The surface covered by this binder was mostly a patch of strands on a YjcQ family protein from Ligilactobacillus salivarius, with hydrophobic side chains bordered by polar and charged ones and by neighbouring loops and helices. The binder was an 88-residue helical miniprotein.

Target sequence: MDKESIVYDILEKLGRGEEANFTEYGIDQKEFGDIVEECQNNGYIEEASFSRAKGEIRVTFLNKAKLTSKGIKYVQDYSKSME

Starting binder: NNNVSVISEEEIEELADALMILAKQIIKKTGEKKPKVIAKLAIKKVKTDKNVGKNFPDDQLEALKKDEKKVKKMLIKKLKKLIKKLNQ

The two are predicted to dock like this:
């Protein structure tokens, strides 16, 4: 999957109260963590947490994470573009 | 004498640091102040909540299964330090 498709799937699942896992996309923990952190930095999600070792994300926690209104709009716009 | 699969202190500390994130969530949600209780709940959440457990690399989950006592001891040590600071 390309990065934009992974972002959409993570956000869409979160909007349904589900938590994506890195193994669903064939990527490692660092890649997944970097993608989720970027989503949070871009304002699509909030309250994600990350455990780091040696500057690298090792675990990503989505159990408290929520979509923002910007994230909800992104999912809706992306879904529309796929129709 | 039988420490053949001993995990390095660094690996135990990395796992304890990840568990500290869950432990802080437990403190915030429940107000629990006892380090041993918080540590037990955090480890239980990794083991019983598949959405949480899935986020951990397989080597960390294996470490938790094999050396849970060492991991719990390190987590309790970190929690005692955190709680002392919060009470000051």
């Amino acid at each position: 999957m390309d990065k934009e498709s992974i972002v959409y799937d993570i956000l869409e699942k979160l909007g349904r109260g589900e938590e994506a896992n890195f193994t669903e996309y064939g990527i490692d923990q660092k890649e997944f963590g970097d993608i989720v952190e970027e989503c949070q930095n871009n304002g699509y999600i909030e309250e994600a947490s990350f455990s780091r070792a040696k500057g690298e994300i090792r675990v990503t926690f989505l159990n408290k994470a929520k979509l923002t209104s910007k994230g909800i709009k992104y999912v809706q716009d992306y879904s529309k573009s796929m129709e | 004498n039988n420490n053949v699969s001993v995990i390095s202190e660094e690996e135990i500390e990395e796992l304890a640091d990840a568990l500290m994130i869950l432990a802080k969530q437990i403190i915030k949600k429940t107000g629990e102040k006892k380090p041993k209780v918080i540590a037990k709940l955090a480890i239980k959440k990794v083991k019983t909540d598949k959405n949480v457990g899935k986020n951990f690399p397989d080597d960390q989950l294996e470490a938790l299964k094999k050396d849970e006592k060492k991991v719990k001891k390190m987590l309790i040590k970190k929690l005692k330090k955190l709680i002392k600071k919060l009470n000051q």

All structures and outcomes here were computed, not measured. Each step was compared with the parent, meaning the best design up to that point, and only swaps that improved on it were carried forward.

The first step was A18G in binder helix 1, where the alanine had only grazed target S51, V59 and F61. The variant's predicted affinity sank below the parent's. The model could no longer place the binder reliably. Glycine may have loosened the helix, besides removing a methyl group that faced the strands.

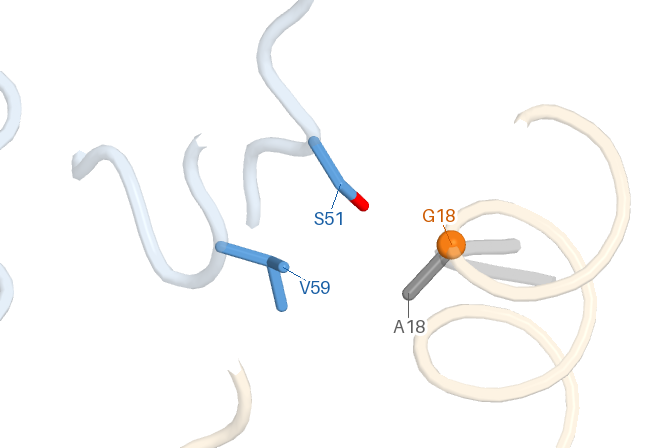
Binder swap A18G beside target S51 and V59, with the old side chain gray, the new one orange and target residues blue. Each close-up shows one of several predicted models, with close polar atoms joined by dashes; the text goes by what most predictions agree on, which may be fewer bonds.

Q25D replaced a binder glutamine that hydrogen-bonded to target N63 and rested against K64. The prediction classed it as affinity-lowering, and no dependable pose emerged. Aspartate might seem a good partner for a lysine, but it was perhaps too short, and its charged side chain could not donate a hydrogen bond.

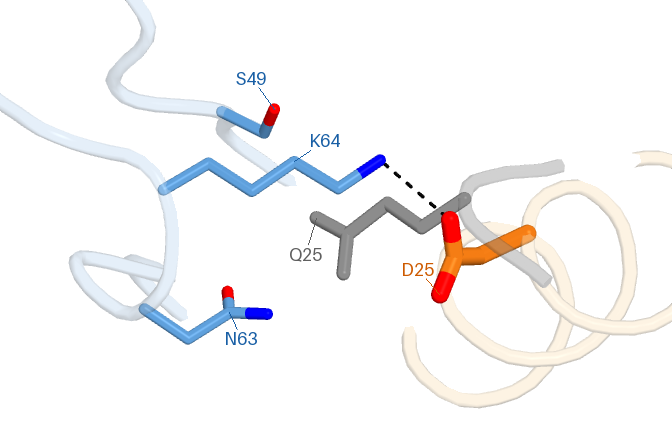
Binder Q25D with target S49, N63 and K64.

L22F put an aromatic ring on helix 1, where leucine had leaned on target F61. It weakened predicted binding. The binding mode became uncertain, so crowding by the larger, stiffer side chain was only a plausible explanation.

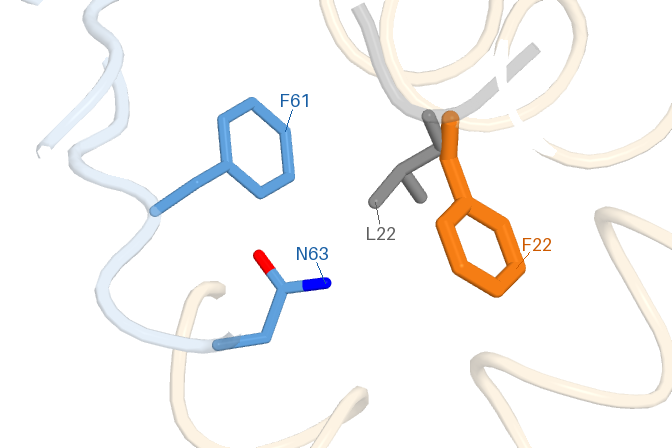
Binder L22F with target F61 and N63.

The next step combined I21E, Q25L and F56Y. Binder I21 had covered target F50, S51 and F61, binder Q25 had met target N63 and K64, and binder loop residue F56 had lain against target V59 and F61. Together the swaps were expected to lower affinity, and the complex had no convincing arrangement. A charge on a hydrophobic patch, a lost hydrogen bond or an added hydroxyl could each have contributed.

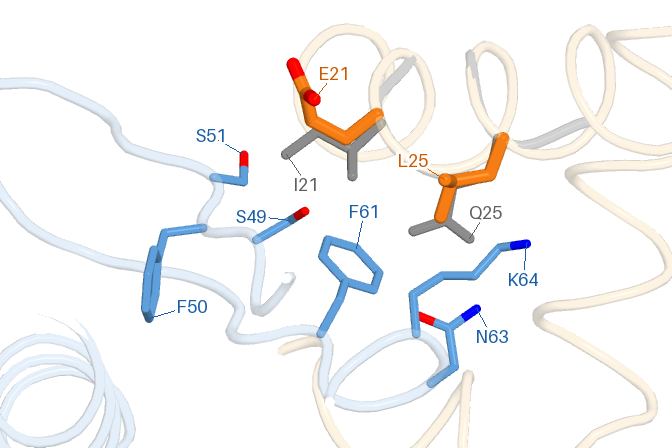
Binder I21E and Q25L, laid onto the parent's pose, with target F50, S51, F61, N63 and K64.

Q25N, K29F and V52D also came together. Binder Q25 had bonded to target N63, while binder K29 and V52 had brushed target K64 and F61, respectively. The modelled outcome was a decline in binding, with no trustworthy pose. Shortening the amide or putting a carboxylate near an aromatic ring might have hurt, but no swap was isolated.

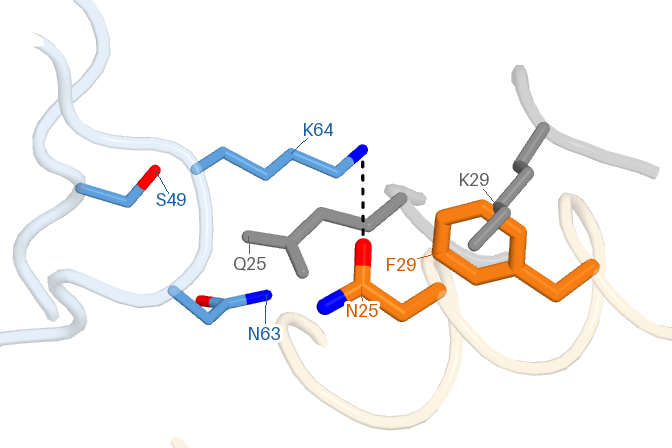
Binder Q25N and K29F with target S49, N63 and K64.

A18E, K29E and K45E added glutamates at lightly engaged positions. Binder A18 had sat near target S51, V59 and F61, binder K29 near target K64, and binder K45 near target N63. Computed affinity fell below the parent's. The binder's placement was unresolved, leaving both crowding at position 18 and the shift toward negative charge as possible causes.

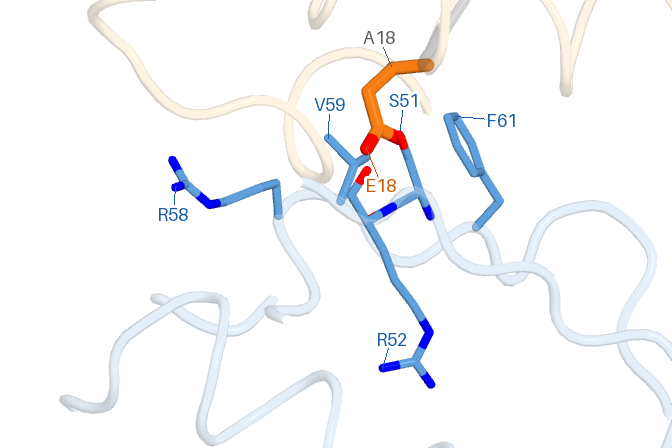
Binder A18E, laid onto the parent's pose, with target S51, R52, R58, V59 and F61.

E10W, I21M and L22G all altered helix 1. Binder E10 had formed a salt bridge with target K54, and binder I21 and L22 had both contacted target F61. The variant was predicted to be affinity-lowering, and it did not dock convincingly. Losing the charge pair, or trading a packing leucine for flexible glycine, may have mattered.

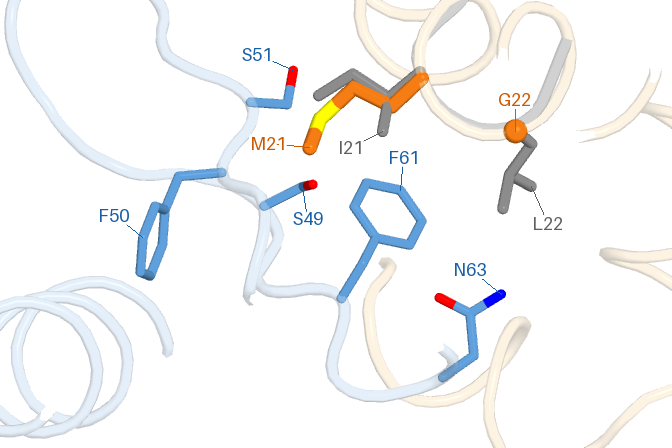
Binder I21M and L22G, laid onto the parent's pose, with target F50, S51, F61 and N63.

K54A trimmed a lysine in binder helix 3 that had lain against target N21 and hydrogen-bonded to it through its own backbone. The swap strengthened modelled binding and entered the parent. Alanine kept the backbone bond, while binder N51 gained contact with target E19 and binder V52 with target N63. A small, helix-friendly residue probably let this segment settle better.

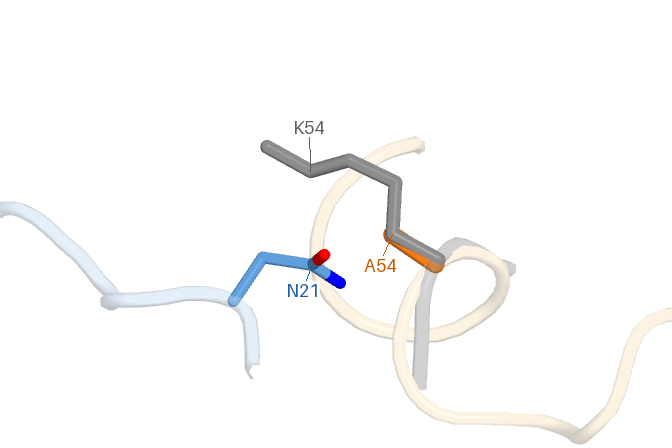
Binder K54A with target N21.

Next door, N55I replaced an asparagine whose backbone had hydrogen-bonded to target Q29 and whose side chain had bonded to the backbone of target T60. It was expected to raise affinity and was kept. Isoleucine retained the Q29 bond and exchanged the other for packing against target V59 and F61. Binder P57 and D59 engaged target R58, the latter by a salt bridge, though the two contacts gained in the previous step disappeared. The new packing and charge pair apparently outweighed the losses.

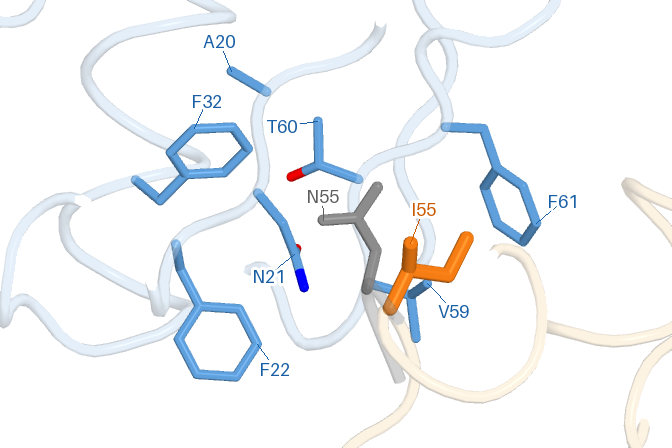
Binder N55I with target A20, N21, V59, T60 and F61.

I55Q then replaced that isoleucine, which had been resting on target V59 and F61, with a longer polar residue. The predicted outcome was a large improvement in binding, and this became the parent. Glutamine hydrogen-bonded to the backbone of target A20 and lay along T60. Binder N51 regained target E19, and binder V52 met target F61. Being one methylene longer than asparagine likely let the amide reach a better partner.

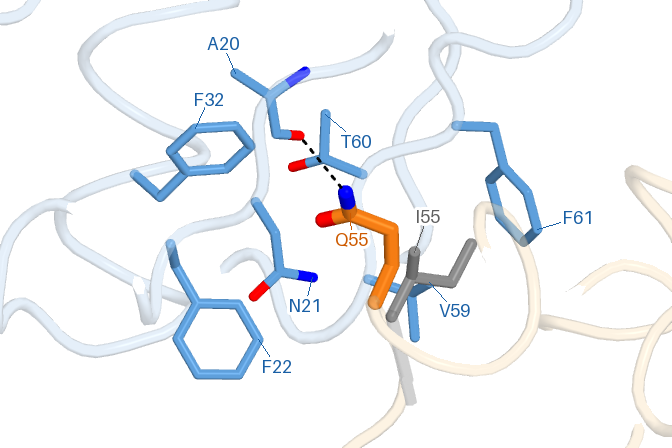
Binder I55Q with target A20, N21, V59, T60 and F61.

K45Q neutralized a lysine in binder helix 2 that had just skimmed target N63. Predicted affinity dropped below the parent's. Glutamine touched N63 just as lightly, and binder P57 even picked up target Q29, so the contacts did not explain the decline.

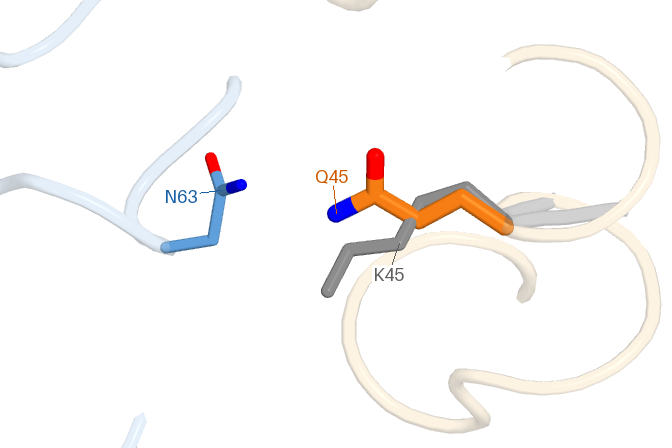
Binder K45Q with target N63.

V52I enlarged a helix 3 valine that by then sat against target F61 and N63. The prediction was roughly affinity-preserving, and the parent kept valine. Isoleucine had the same partners, while binder A18 lost a backbone hydrogen bond to target S51. The extra carbon seemed tolerated without offering anything.

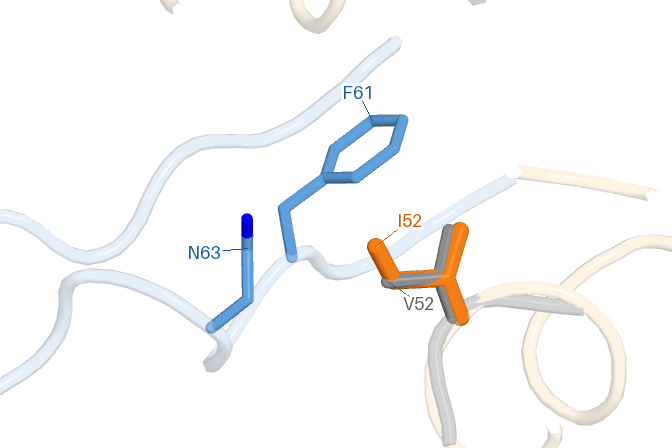
Binder V52I with target F61 and N63.

I21V, Q60L and K65R formed one step. Binder I21 had spanned target F50, S51 and F61. In helix 4, binder Q60 had grazed target R58 and V59, and binder K65 had no lasting partner. The set strengthened predicted binding, and all three were carried forward. V21 kept only target F61, binder A18 gained target V59, and binder A54 and Q55 nestled against target N21, although A54 lost its hydrogen bond there. L60 stayed peripheral and R65 unengaged. The binder may have seated itself better, but no single swap could take the credit.

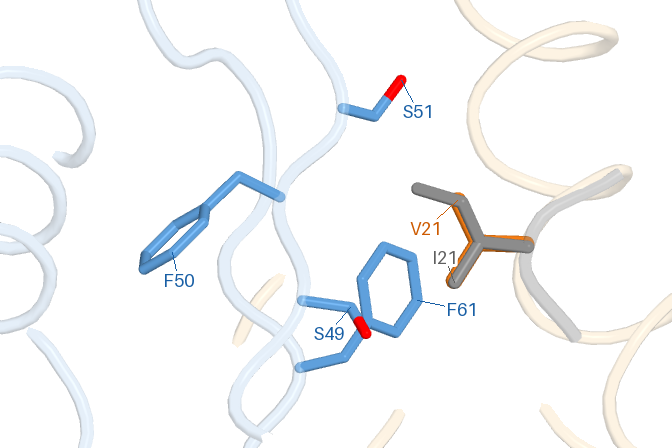
Binder I21V with target S49, F50, S51 and F61.

Q55F replaced the glutamine that bonded to the backbone of target A20 and touched N21 and T60. It was expected to lower affinity sharply. The ring reached target E19, T60, F61, L62 and N63, but the hydrogen bond was gone. Since isoleucine had beaten asparagine here, hydrophobicity alone was an unlikely culprit. The lost bond and the ring's bulk were more plausible.

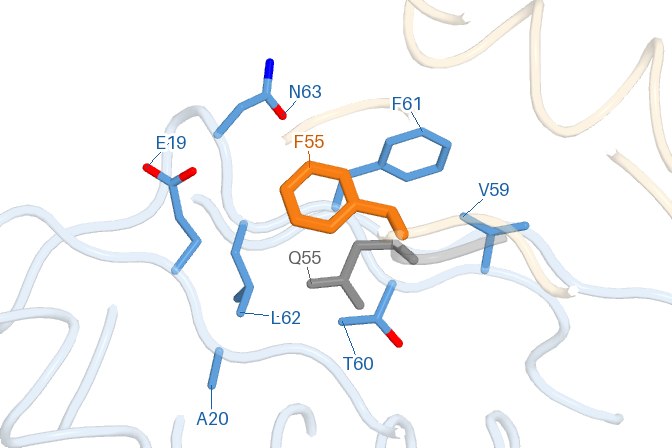
Binder Q55F with target E19, A20, T60, F61, L62 and N63.

E14W changed a helix 1 glutamate that had lain against target A53 and formed a salt bridge with R58. The computed result was a decline in binding. Tryptophan contacted target A53 and K54, which presumably did not repay the lost charge pair.

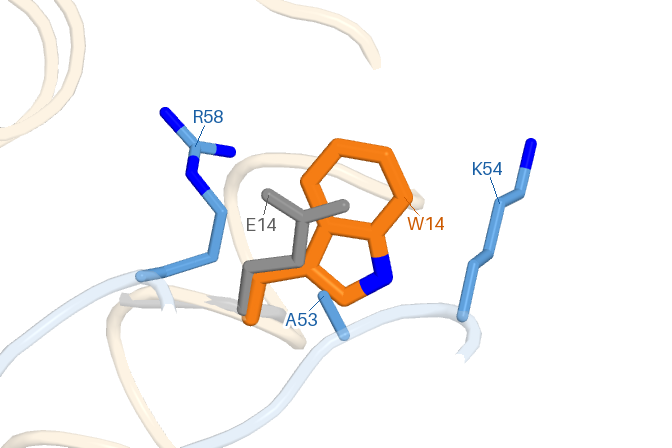
Binder E14W with target A53, K54 and R58.

L22F came up again in the updated parent, where leucine still rested on target F61. Modelled affinity sank far below the parent's. Phenylalanine also touched F61, but binder V52 lost target N63, suggesting that the ring disturbed the neighbouring fit.

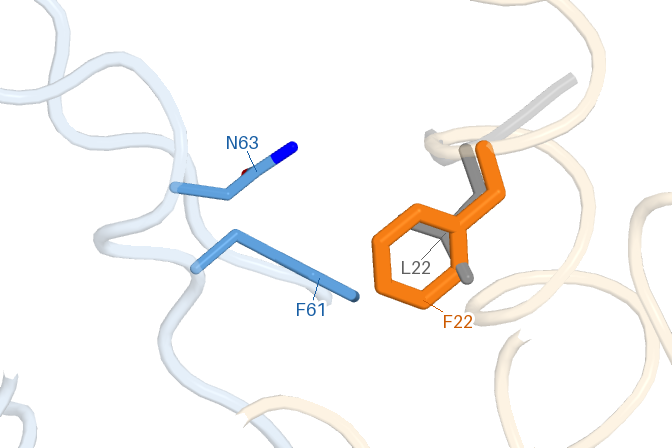
Binder L22F with target F61 and N63.

E10H, K29R and N51F were made together. Binder E10 had paired with target K54, binder K29 had brushed target K64, and binder N51 had leaned on target E19. The combination was predicted to be affinity-lowering. Neither H10 nor R29 held a consistent contact, while F51 stayed against target E19. The missing salt bridge was a reasonable suspect, though it was never tested alone.

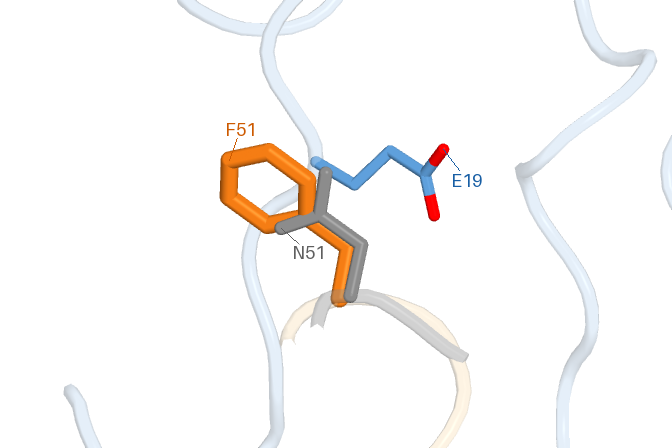
Binder N51F with target E19.

The best design overall carried I21V, K54A, N55Q, Q60L and K65R. It was predicted to bind far better than the starting binder, with a confidently modelled interface.

Final binder: NNNVSVISEEEIEELADALMVLAKQIIKKTGEKKPKVIAKLAIKKVKTDKNVGAQFPDDLLEALRKDEKKVKKMLIKKLKKLIKKLNQ

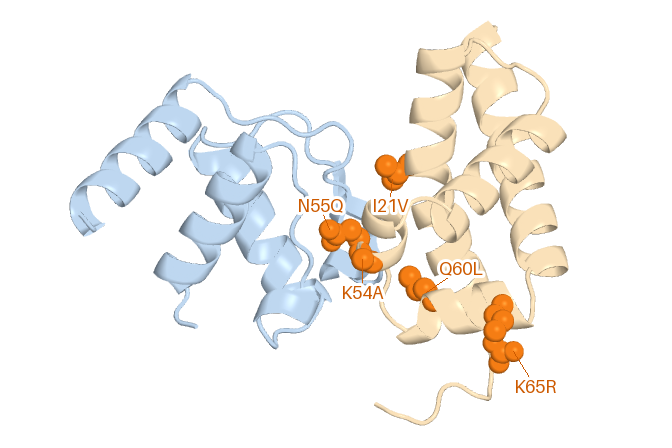
The final complex, with the target pale blue, the binder pale orange and side chains that differ from the start as orange spheres.

For this target, the predictions favored a compact hydrophobic cluster around target V59 and F61, supplied by binder A18, V21, L22 and F56, with binder V52 alongside on target N63. Alanine beat glycine at 18, leucine beat phenylalanine at 22, and position 52 accepted valine or isoleucine. Valine at 21 was supported only as part of a combination.

Around that cluster they favored polar side chains with enough reach: binder Q25 for target N63 and especially binder Q55 for the backbone of target A20, next to a small alanine at 54. Acidic residues suited the basic edge, with binder E10 facing target K54 and binder E14 and D59 facing target R58. The changes to avoid were aromatic bulk at binder positions 14, 22 and 55, glycine in the contact face of helix 1, aspartate at 25 and glutamine at 45. Acidic residues within the hydrophobic cluster also looked unfavorable, though that evidence came only from combined swaps.